# Mutational analysis of a nanobody against a DprA winged helix protein

The starting design is a 119-residue nanobody (VHH) modelled against a DprA winged helix domain-containing protein from Acidithiobacillus, possibly a single domain of it.

Target sequence: MNKLAAQDRDRILQCLHTMPMTVAQISQQLHLSTARVSGIVQILKSEGLIHAPRCTTGPRGKPVNLWEIHPSLKSPE

Starting design: QVQLVESGGGLVQPGGSLRLSCAASGSSFIIFLMGWYRQAPGEQRESVASMDSDGKAYYADSVKGRFTISRDNAKNTVALQMNSLKPEDTAVYYCHARALASYRVSDYWGQGTQVTVSS

Structure prediction before any mutation:
């Protein structure tokens, strides 16, 4: 596995473990491009590790996804 | 990888109390859920109590009101205070954690500690 790609995946999950975030917020905090964050976020979503059941207000009032750890990871079987 | 170390099991009379403790250790991990399962001879392992990273507790109906789970996120420990123990609580109790480690989310288990409630 590519060590840098695996590090960015873990860093994104750590951010979301702390609180729900948008791609833009993750990008700013980790100093990663929004394109890279968005790509990893889609992979994490497809793996069932995160989801975005809510939106928040983004630039110009446009709704943006608020990503969070999937609740299935936090409940007993 | 995550290692779970349990303590606090033993023999106790009905109506008595025990406190189980479990510590998680390892390199570079995030715990999403931590708690306790138990298994009596000839039975399937069942959930007893768990606490998620937000502090929400989950209890099996059979232990609700008698058992209390607590968690210290800074130390990655979980404790189970077991009061009003009954013979039906006799089982091996296993610490459980669901965690991200080595770039993978997995379930981790302790070695188990025997709890025996003898009339």
């Amino acid at each position: 596995m590519n060590k840098l790609a695996a590090q960015d995946r873990d860093r994104i999950l750590q951010c979301l473990h702390t609180m729900p975030m948008t791609v833009a917020q993750i990008s700013q905090q980790l100093h990663l491009s929004t394109a890279r964050v968005s790509g990893i976020v889609q992979i994490l979503k497809s793996e069932g590790l995160i989801h975005a059941p809510r939106c928040t207000t983004g630039p110009r009032g446009k709704p943006v996804n608020l990503w969070e750890i999937h609740p299935s990871l936090k409940s007993p079987e | 990888q995550v290692q779970l170390v349990e303590s606090g099991g033993g023999l106790v009379q009905p109506g008595g109390s025990l406190r189980l403790s479990c510590a998680a250790s390892g390199s570079s991990f995030i715990i999403f859920l931590m708690g306790w399962y138990r298994q009596a001879p000839g039975e399937q392992r069942e959930s007893v109590a768990s606490m998620d990273s937000d502090g929400k507790a989950y209890y099996a109906d059979s232990v609700k009101g008698r058992f209390t789970i607590s968690r210290d996120n800074a130390k990655n420990t979980v404790a189970l205070q077991m009061n009003s123990l009954k013979p039906e609580d006799t089982a091996v109790y296993y610490c459980h954690a669901r965690a991200l480690a080595s770039y993978r989310v997995s379930d981790y288990w302790g070695q188990g500690t025997q709890v025996t409630v003898s009339s």

Numbering is sequential along each chain, not by an antibody scheme, and residues belong to the nanobody unless marked as the target's. All structures, and all gains, losses and neutral effects, are computed rather than measured.

The nanobody spans two parts of the target. Along the target's N-terminal helix, I30 (CDR1) contacts Q14 and H17, L100 (CDR3) contacts L13, and Y103 (CDR3) lies against A6 and D10 while its backbone hydrogen-bonds to R9. Near the C terminus, F32 (CDR1) meets target I69 and L73, and L33 lines target K74 to P76. In CDR2, D52 touches target K74, D54 forms a salt bridge with it, and Y58 rests on target P76. In CDR3, R98 hydrogen-bonds to the backbone of target S72 and S75 and leans on target L73, while V105 touches target L49.

Each mutant is built from and compared with the reference, the best design up to that point.

## 1. A57->T and V105->I

Predicted binding is improved by A57->T with V105->I. Position 57 (CDR2) has no persistent contact either way. The larger I105 keeps target L49 and also reaches target L73, and Y58 gains a hydrogen bond to the backbone of target K74. Fuller hydrophobic packing may help, but neither mutation is tested alone. Both enter the reference.

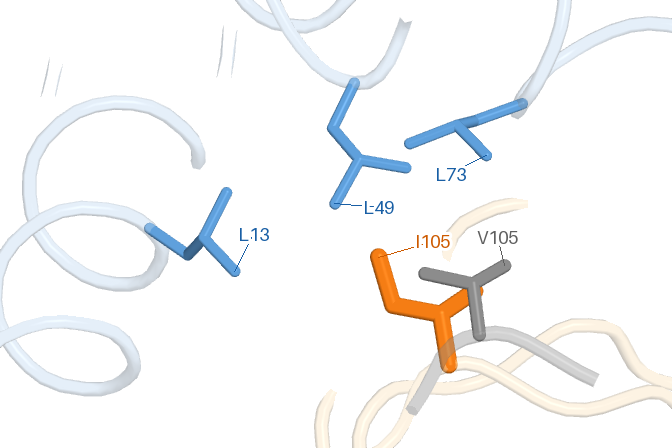
V105->I near target L13, L49 and L73, with the old side chain gray, the new one orange and target residues blue. Only one of the repeated predictions is pictured each time, with dashes for its possible hydrogen bonds; the discussion ignores those that don't recur across predictions.

## 2. Y58->I and R98->W

Combining Y58->I and R98->W sharply reduces predicted binding, and no reliable complex emerges. Isoleucine lacks the ring that covers target P76, and tryptophan is unlikely to reproduce arginine's hydrogen bonds to the target backbone. Either loss could be responsible.

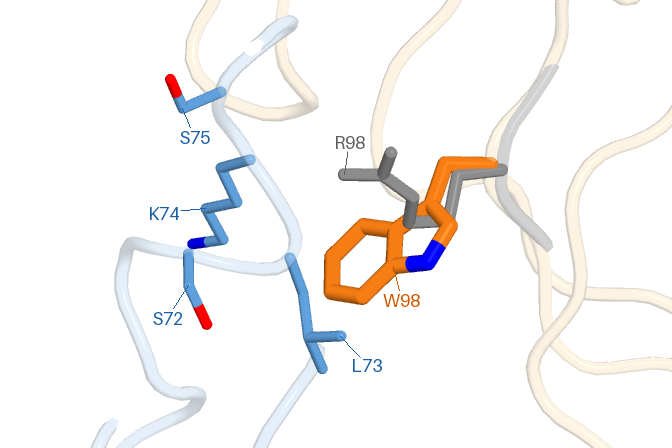
R98->W overlaid on the reference pose, with target S72 to S75.

## 3. D52->E and L100->P

The D52->E, L100->P mutant underperforms badly in silico, leaving its placement uncertain. Glutamate lengthens a side chain already touching target K74. Proline replaces the leucine against target D10 and L13 and may distort the CDR3 backbone.

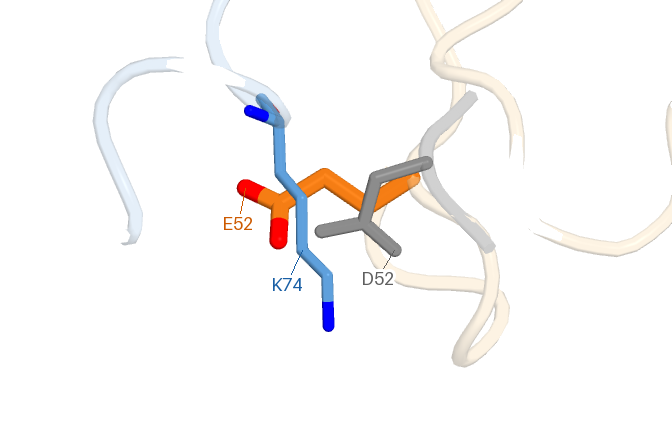
D52->E beside target K74, superimposed on the reference pose.

## 4. L33->Q and R98->L

Predicted affinity decreases steeply with L33->Q and R98->L, and the binding mode is unresolved. Glutamine makes the surface against target K74 to P76 more polar, while leucine has no side-chain donors for the backbone of target S72 and S75. Both plausibly weaken the hold on the same segment.

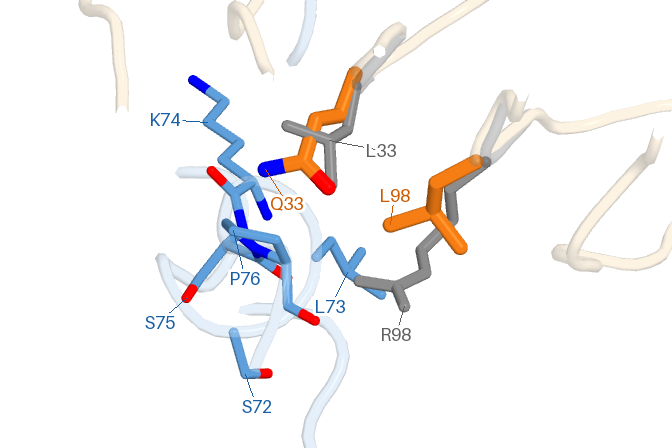
L33->Q and R98->L on the reference pose, with target S72 to P76.

## 5. I31->L and S50->D

Together, I31->L and S50->D are predicted to be strongly deleterious, with no dependable model of the complex. I31 (CDR1) only grazes target H17, whereas S50 (CDR2) sits against target P76. A charge beside that proline could be costly, though an effect of L31 on loop shape is also possible.

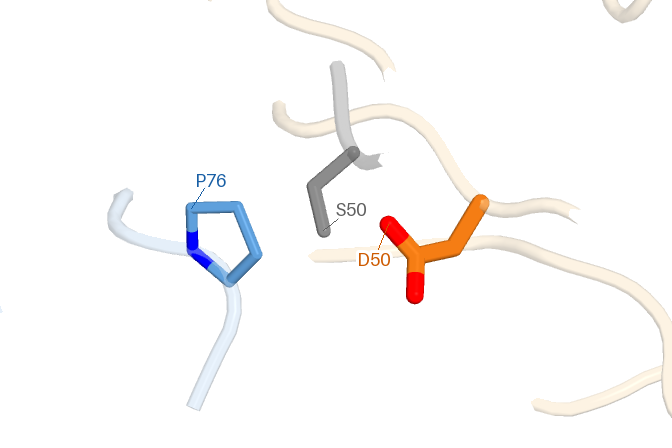
S50->D next to target P76.

## 6. I30->R and R98->T

With I30->R and R98->T, predicted binding is greatly reduced and the nanobody finds no clear position. A flexible cation replaces the compact hydrophobe on target Q14 and H17, and threonine is probably too short to reach the backbone that R98 binds. The two effects cannot be separated.

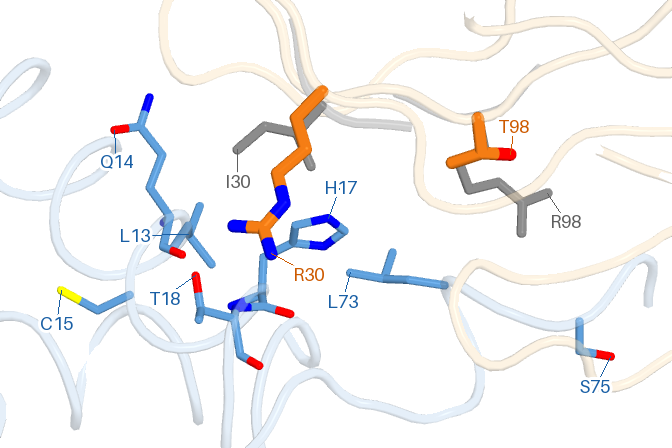
I30->R and R98->T on the reference pose, with target L13, Q14, H17, L73 and S75 among the residues drawn.

## 7. D52->N

Predicted affinity increases with D52->N. Asparagine keeps the packing on target K74 and adds a hydrogen bond to its backbone. The amide can donate to a carbonyl, which a charged aspartate cannot, and this likely explains the gain. Elsewhere, Y58 picks up target S75 and F32 loses target L73. N52 is carried forward.

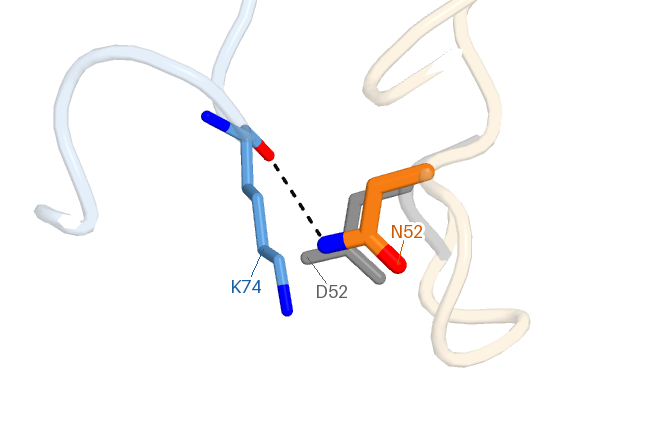
D52->N beside target K74.

## 8. A101->R and S102->D

The pair A101->R and S102->D underperforms in silico. Neither CDR3 position holds a lasting contact before or after. L100 loses target D10, while F32 gains target L73 and K74. These shifts do not clearly explain the decline.

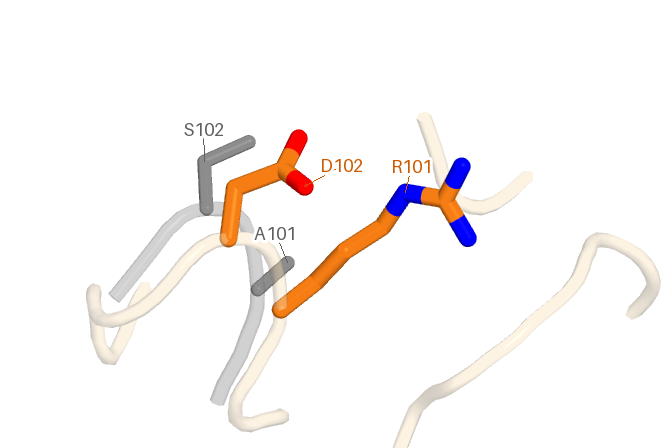
A101->R and S102->D, with no target residue near enough to draw.

## 9. Y58->L

Y58->L reduces predicted binding. Leucine still touches target P76 but gives up target S75 and the hydrogen bond to target K74. S50 also loses target P76, although F32 regains target L73. A branched aliphatic group appears to cover this segment less well than a flat ring.

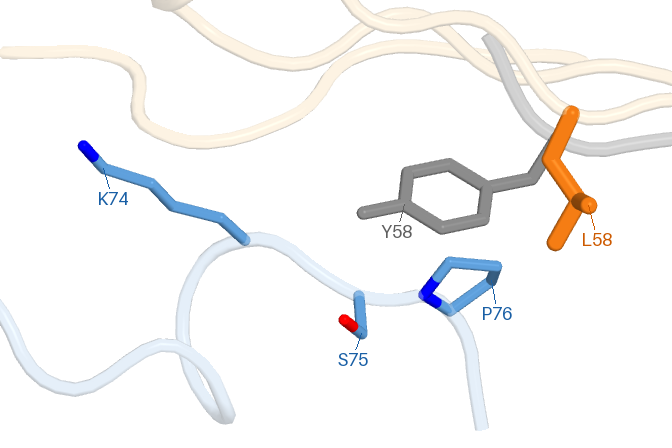
Y58->L with target K74, S75 and P76.

## 10. F32->Y and L33->M

F32->Y with L33->M is predicted to be highly deleterious, and no convincing pose is obtained. Tyrosine adds a hydroxyl to a ring set against target H17 and I69, and methionine is longer and more flexible than the leucine along target K74 to P76. This part of CDR1 may depend on a close shape fit.

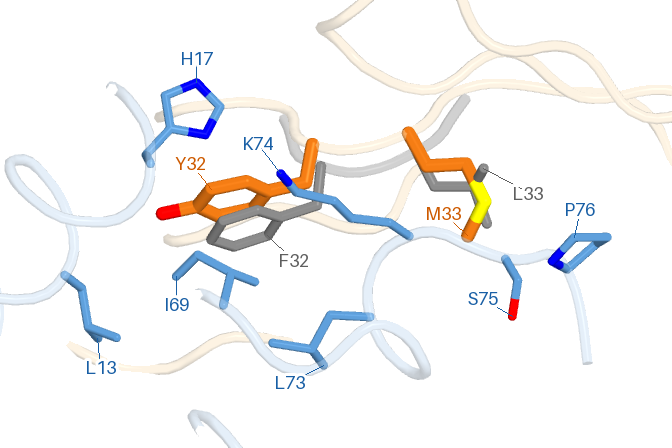
F32->Y and L33->M overlaid on the reference pose, with target L13, H17, I69 and L73 to P76.

## 11. Y58->F

Predicted binding is essentially unchanged by Y58->F. Phenylalanine loses the hydrogen bond to target K74 but retains target S75 and P76, and F32 gains target K74. Taken with mutant 9, this suggests that the ring matters more than the hydroxyl. The reference keeps Y58.

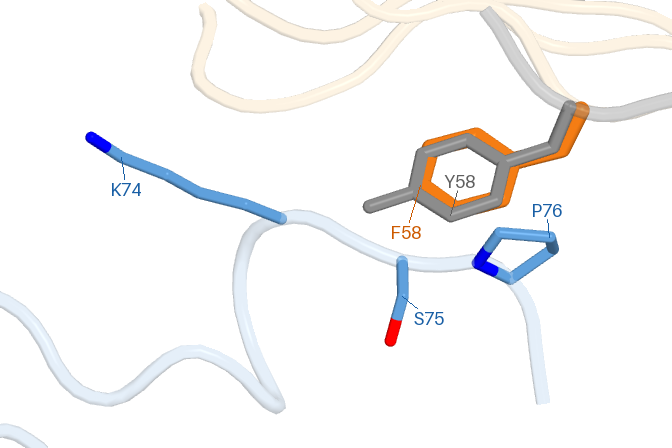
Y58->F with target K74, S75 and P76.

## 12. S102->D, Y103->G and I105->V

The triple mutant S102->D, Y103->G, I105->V outperforms the reference by a wide margin in silico. Glycine gives up tyrosine's packing on target A6, Q7 and D10, but its backbone now hydrogen-bonds to target D10 as well as R9. D102 comes into light contact with target A6 and D10, V105 retains target L49 and L73, and F32 gains target L73 and K74. Removing the bulky ring may let CDR3 settle closer to the helix, although no mutant isolates this. All three mutations are kept.

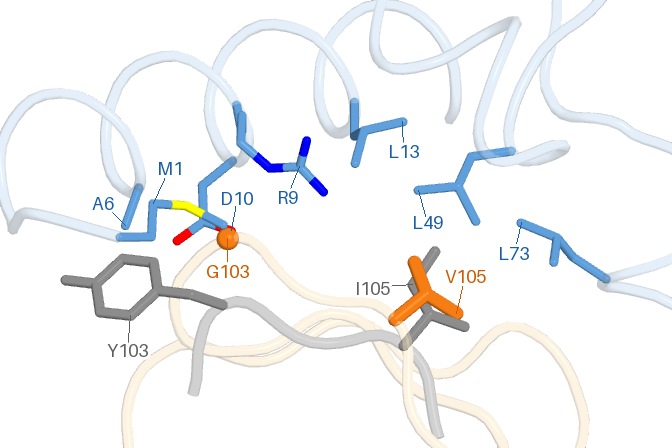
Y103->G and I105->V with target M1, A6, R9, D10, L13, L49 and L73.

## 13. L33->F, S50->R and D54->Q

Introducing L33->F, S50->R and D54->Q causes a large decrease in predicted affinity, with no trustworthy docked arrangement. The first two add bulk around target P76, which may crowd it, and the third removes the charge that pairs with target K74.

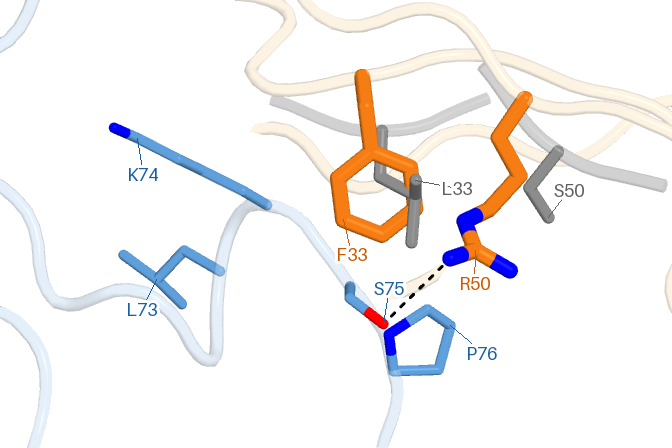
L33->F and S50->R with target L73 to P76.

## 14. I31->L and L100->A

I31->L with L100->A is predicted to be beneficial. L31, like isoleucine, only brushes target H17, and A100 keeps just a light touch on target D10 and L13. Meanwhile I30 gains target L13, the D102 backbone hydrogen-bonds to target D10, and F32 loses target K74. The smaller residue at 100 may let both loops approach the helix. This mutant becomes the reference.

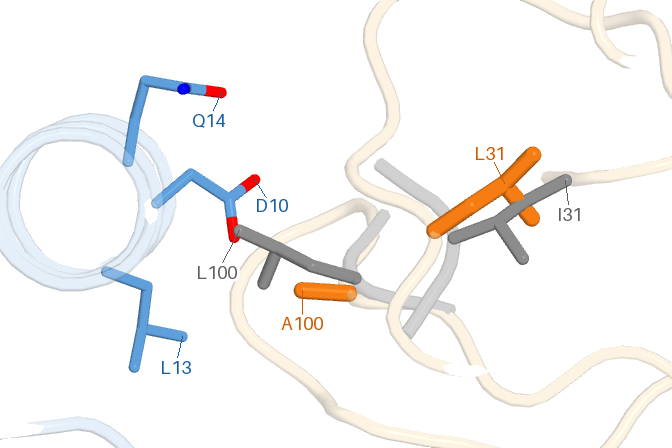
I31->L and L100->A with target D10, L13 and Q14.

## 15. L31->W and F32->E

Predicted binding falls drastically on making L31->W and F32->E, and the interface is no longer well defined. Glutamate replaces the ring against target H17, I69 and L73, probably putting a charge in largely nonpolar surroundings. Tryptophan adds considerable bulk next door.

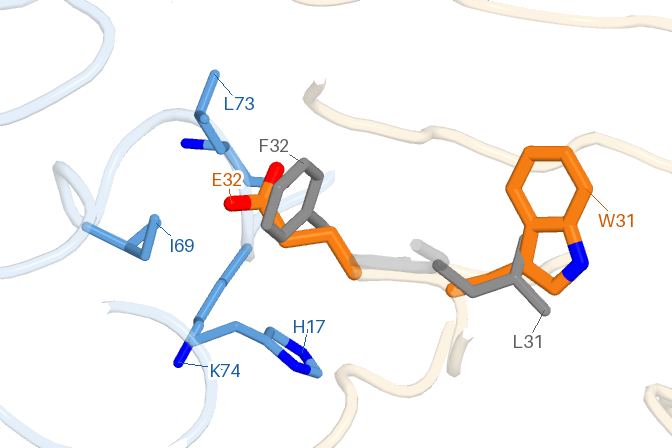
L31->W and F32->E on the reference pose, with target H17, I69, L73 and K74.

## 16. F32->L and G103->S

The F32->L, G103->S mutant strongly underperforms in silico and yields no credible complex. Leucine may underfill the space between target H17, I69 and L73. Serine may hinder the backbone's approach to target R9 and D10.

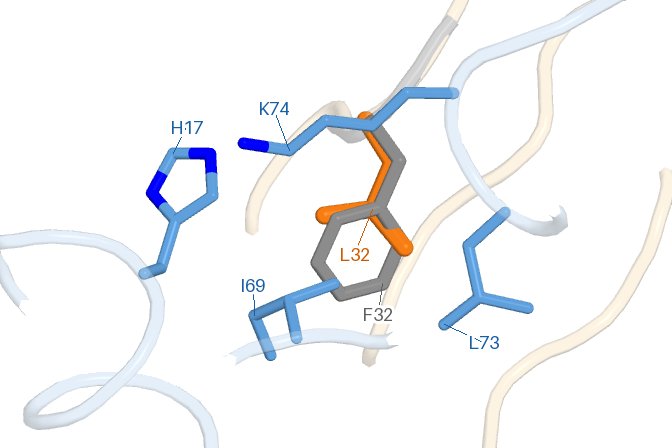
F32->L superimposed on the reference pose, with target H17, I69, L73 and K74.

## 17. A100->L

A100->L alone greatly decreases predicted affinity, and the pose becomes uncertain. Yet leucine sits against target D10 and L13 in mutant 12, which differs only in having I31. The inference is that L100 is tolerated with I31 but not with L31, a pairing also present in mutant 5. The contacts do not reveal why.

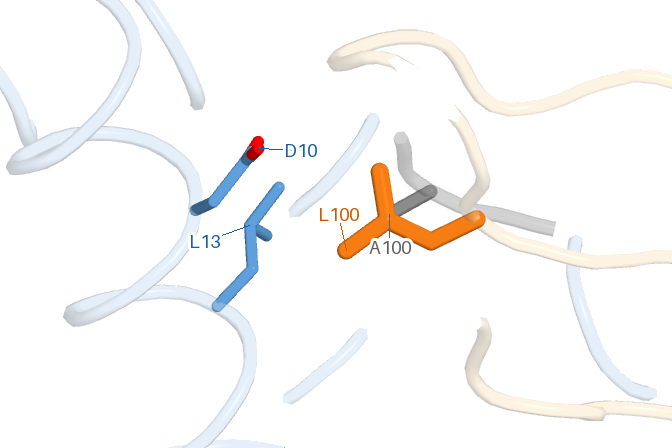
A100->L with target D10 and L13.

## 18. S53->I and R98->E

The combination S53->I and R98->E is predicted to be severely deleterious, with no settled binding mode. Isoleucine enlarges a CDR2 residue that skims target H17 and K74. Glutamate reverses the charge at 98 and cannot donate hydrogen bonds to the carbonyls of target S72 and S75.

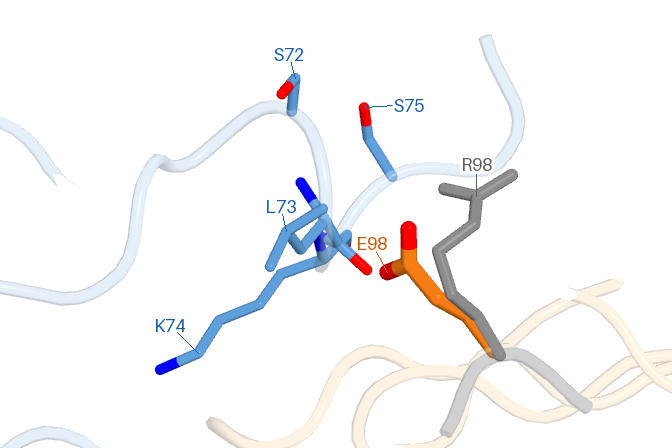
R98->E overlaid on the reference pose, with target S72 to S75.

## 19. D102->S

D102->S is predicted to be about neutral. The hydrogen bond to target D10 comes from the nanobody backbone and persists with serine, so the carboxylate appears dispensable here. The reference retains D102.

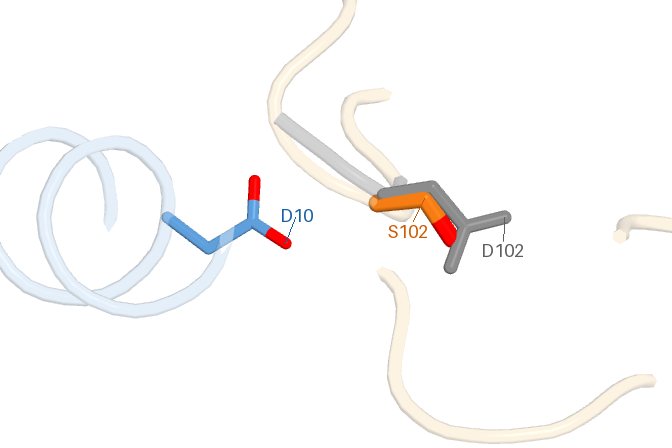
D102->S beside target D10.

## Final design and preferences of the target

The best design is mutant 14, which has a confidently modelled interface and far outperforms the starting design in silico. It carries I31->L, D52->N, A57->T, L100->A, S102->D and Y103->G, with position 105 back at valine.

Final design: QVQLVESGGGLVQPGGSLRLSCAASGSSFILFLMGWYRQAPGEQRESVASMNSDGKTYYADSVKGRFTISRDNAKNTVALQMNSLKPEDTAVYYCHARAAADGRVSDYWGQGTQVTVSS

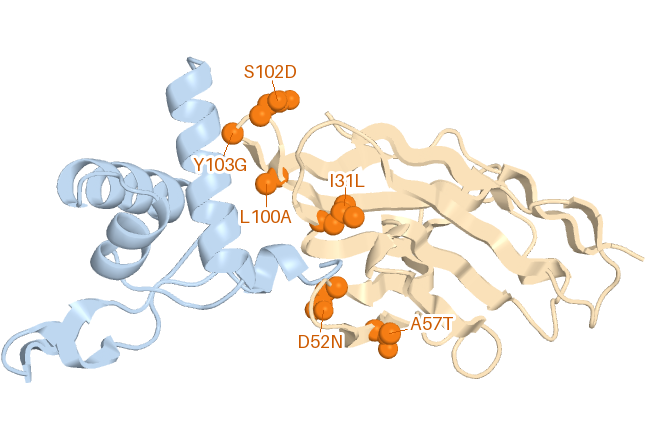
The final complex, with the target pale blue, the nanobody pale orange and side chains that differ from the start as orange spheres.

Around target S72 to P76, the predictions favor backbone hydrogen bonds supported by close packing. Single mutations support asparagine over aspartate at 52 and an aromatic ring over leucine at 58. R98 binds the target backbone, D54 pairs with target K74, and L33 and a small S50 flank target P76. Hydrophobic I30, F32 and V105 cover target L13, H17, L49, I69 and L73. Every mutant that replaces I30, F32, L33, S50, D54 or R98 fares much worse, but each carries other mutations, so the case for any one residue is indirect.

Along the target's N-terminal helix, the predictions favor a compact CDR3 whose backbone bonds to target R9 and D10, with A100, G103 and either aspartate or serine at 102. They argue against pairing L100 with L31 and, less directly, against removing R98 or adding bulk or charge to the close-packed positions 32, 33 and 50.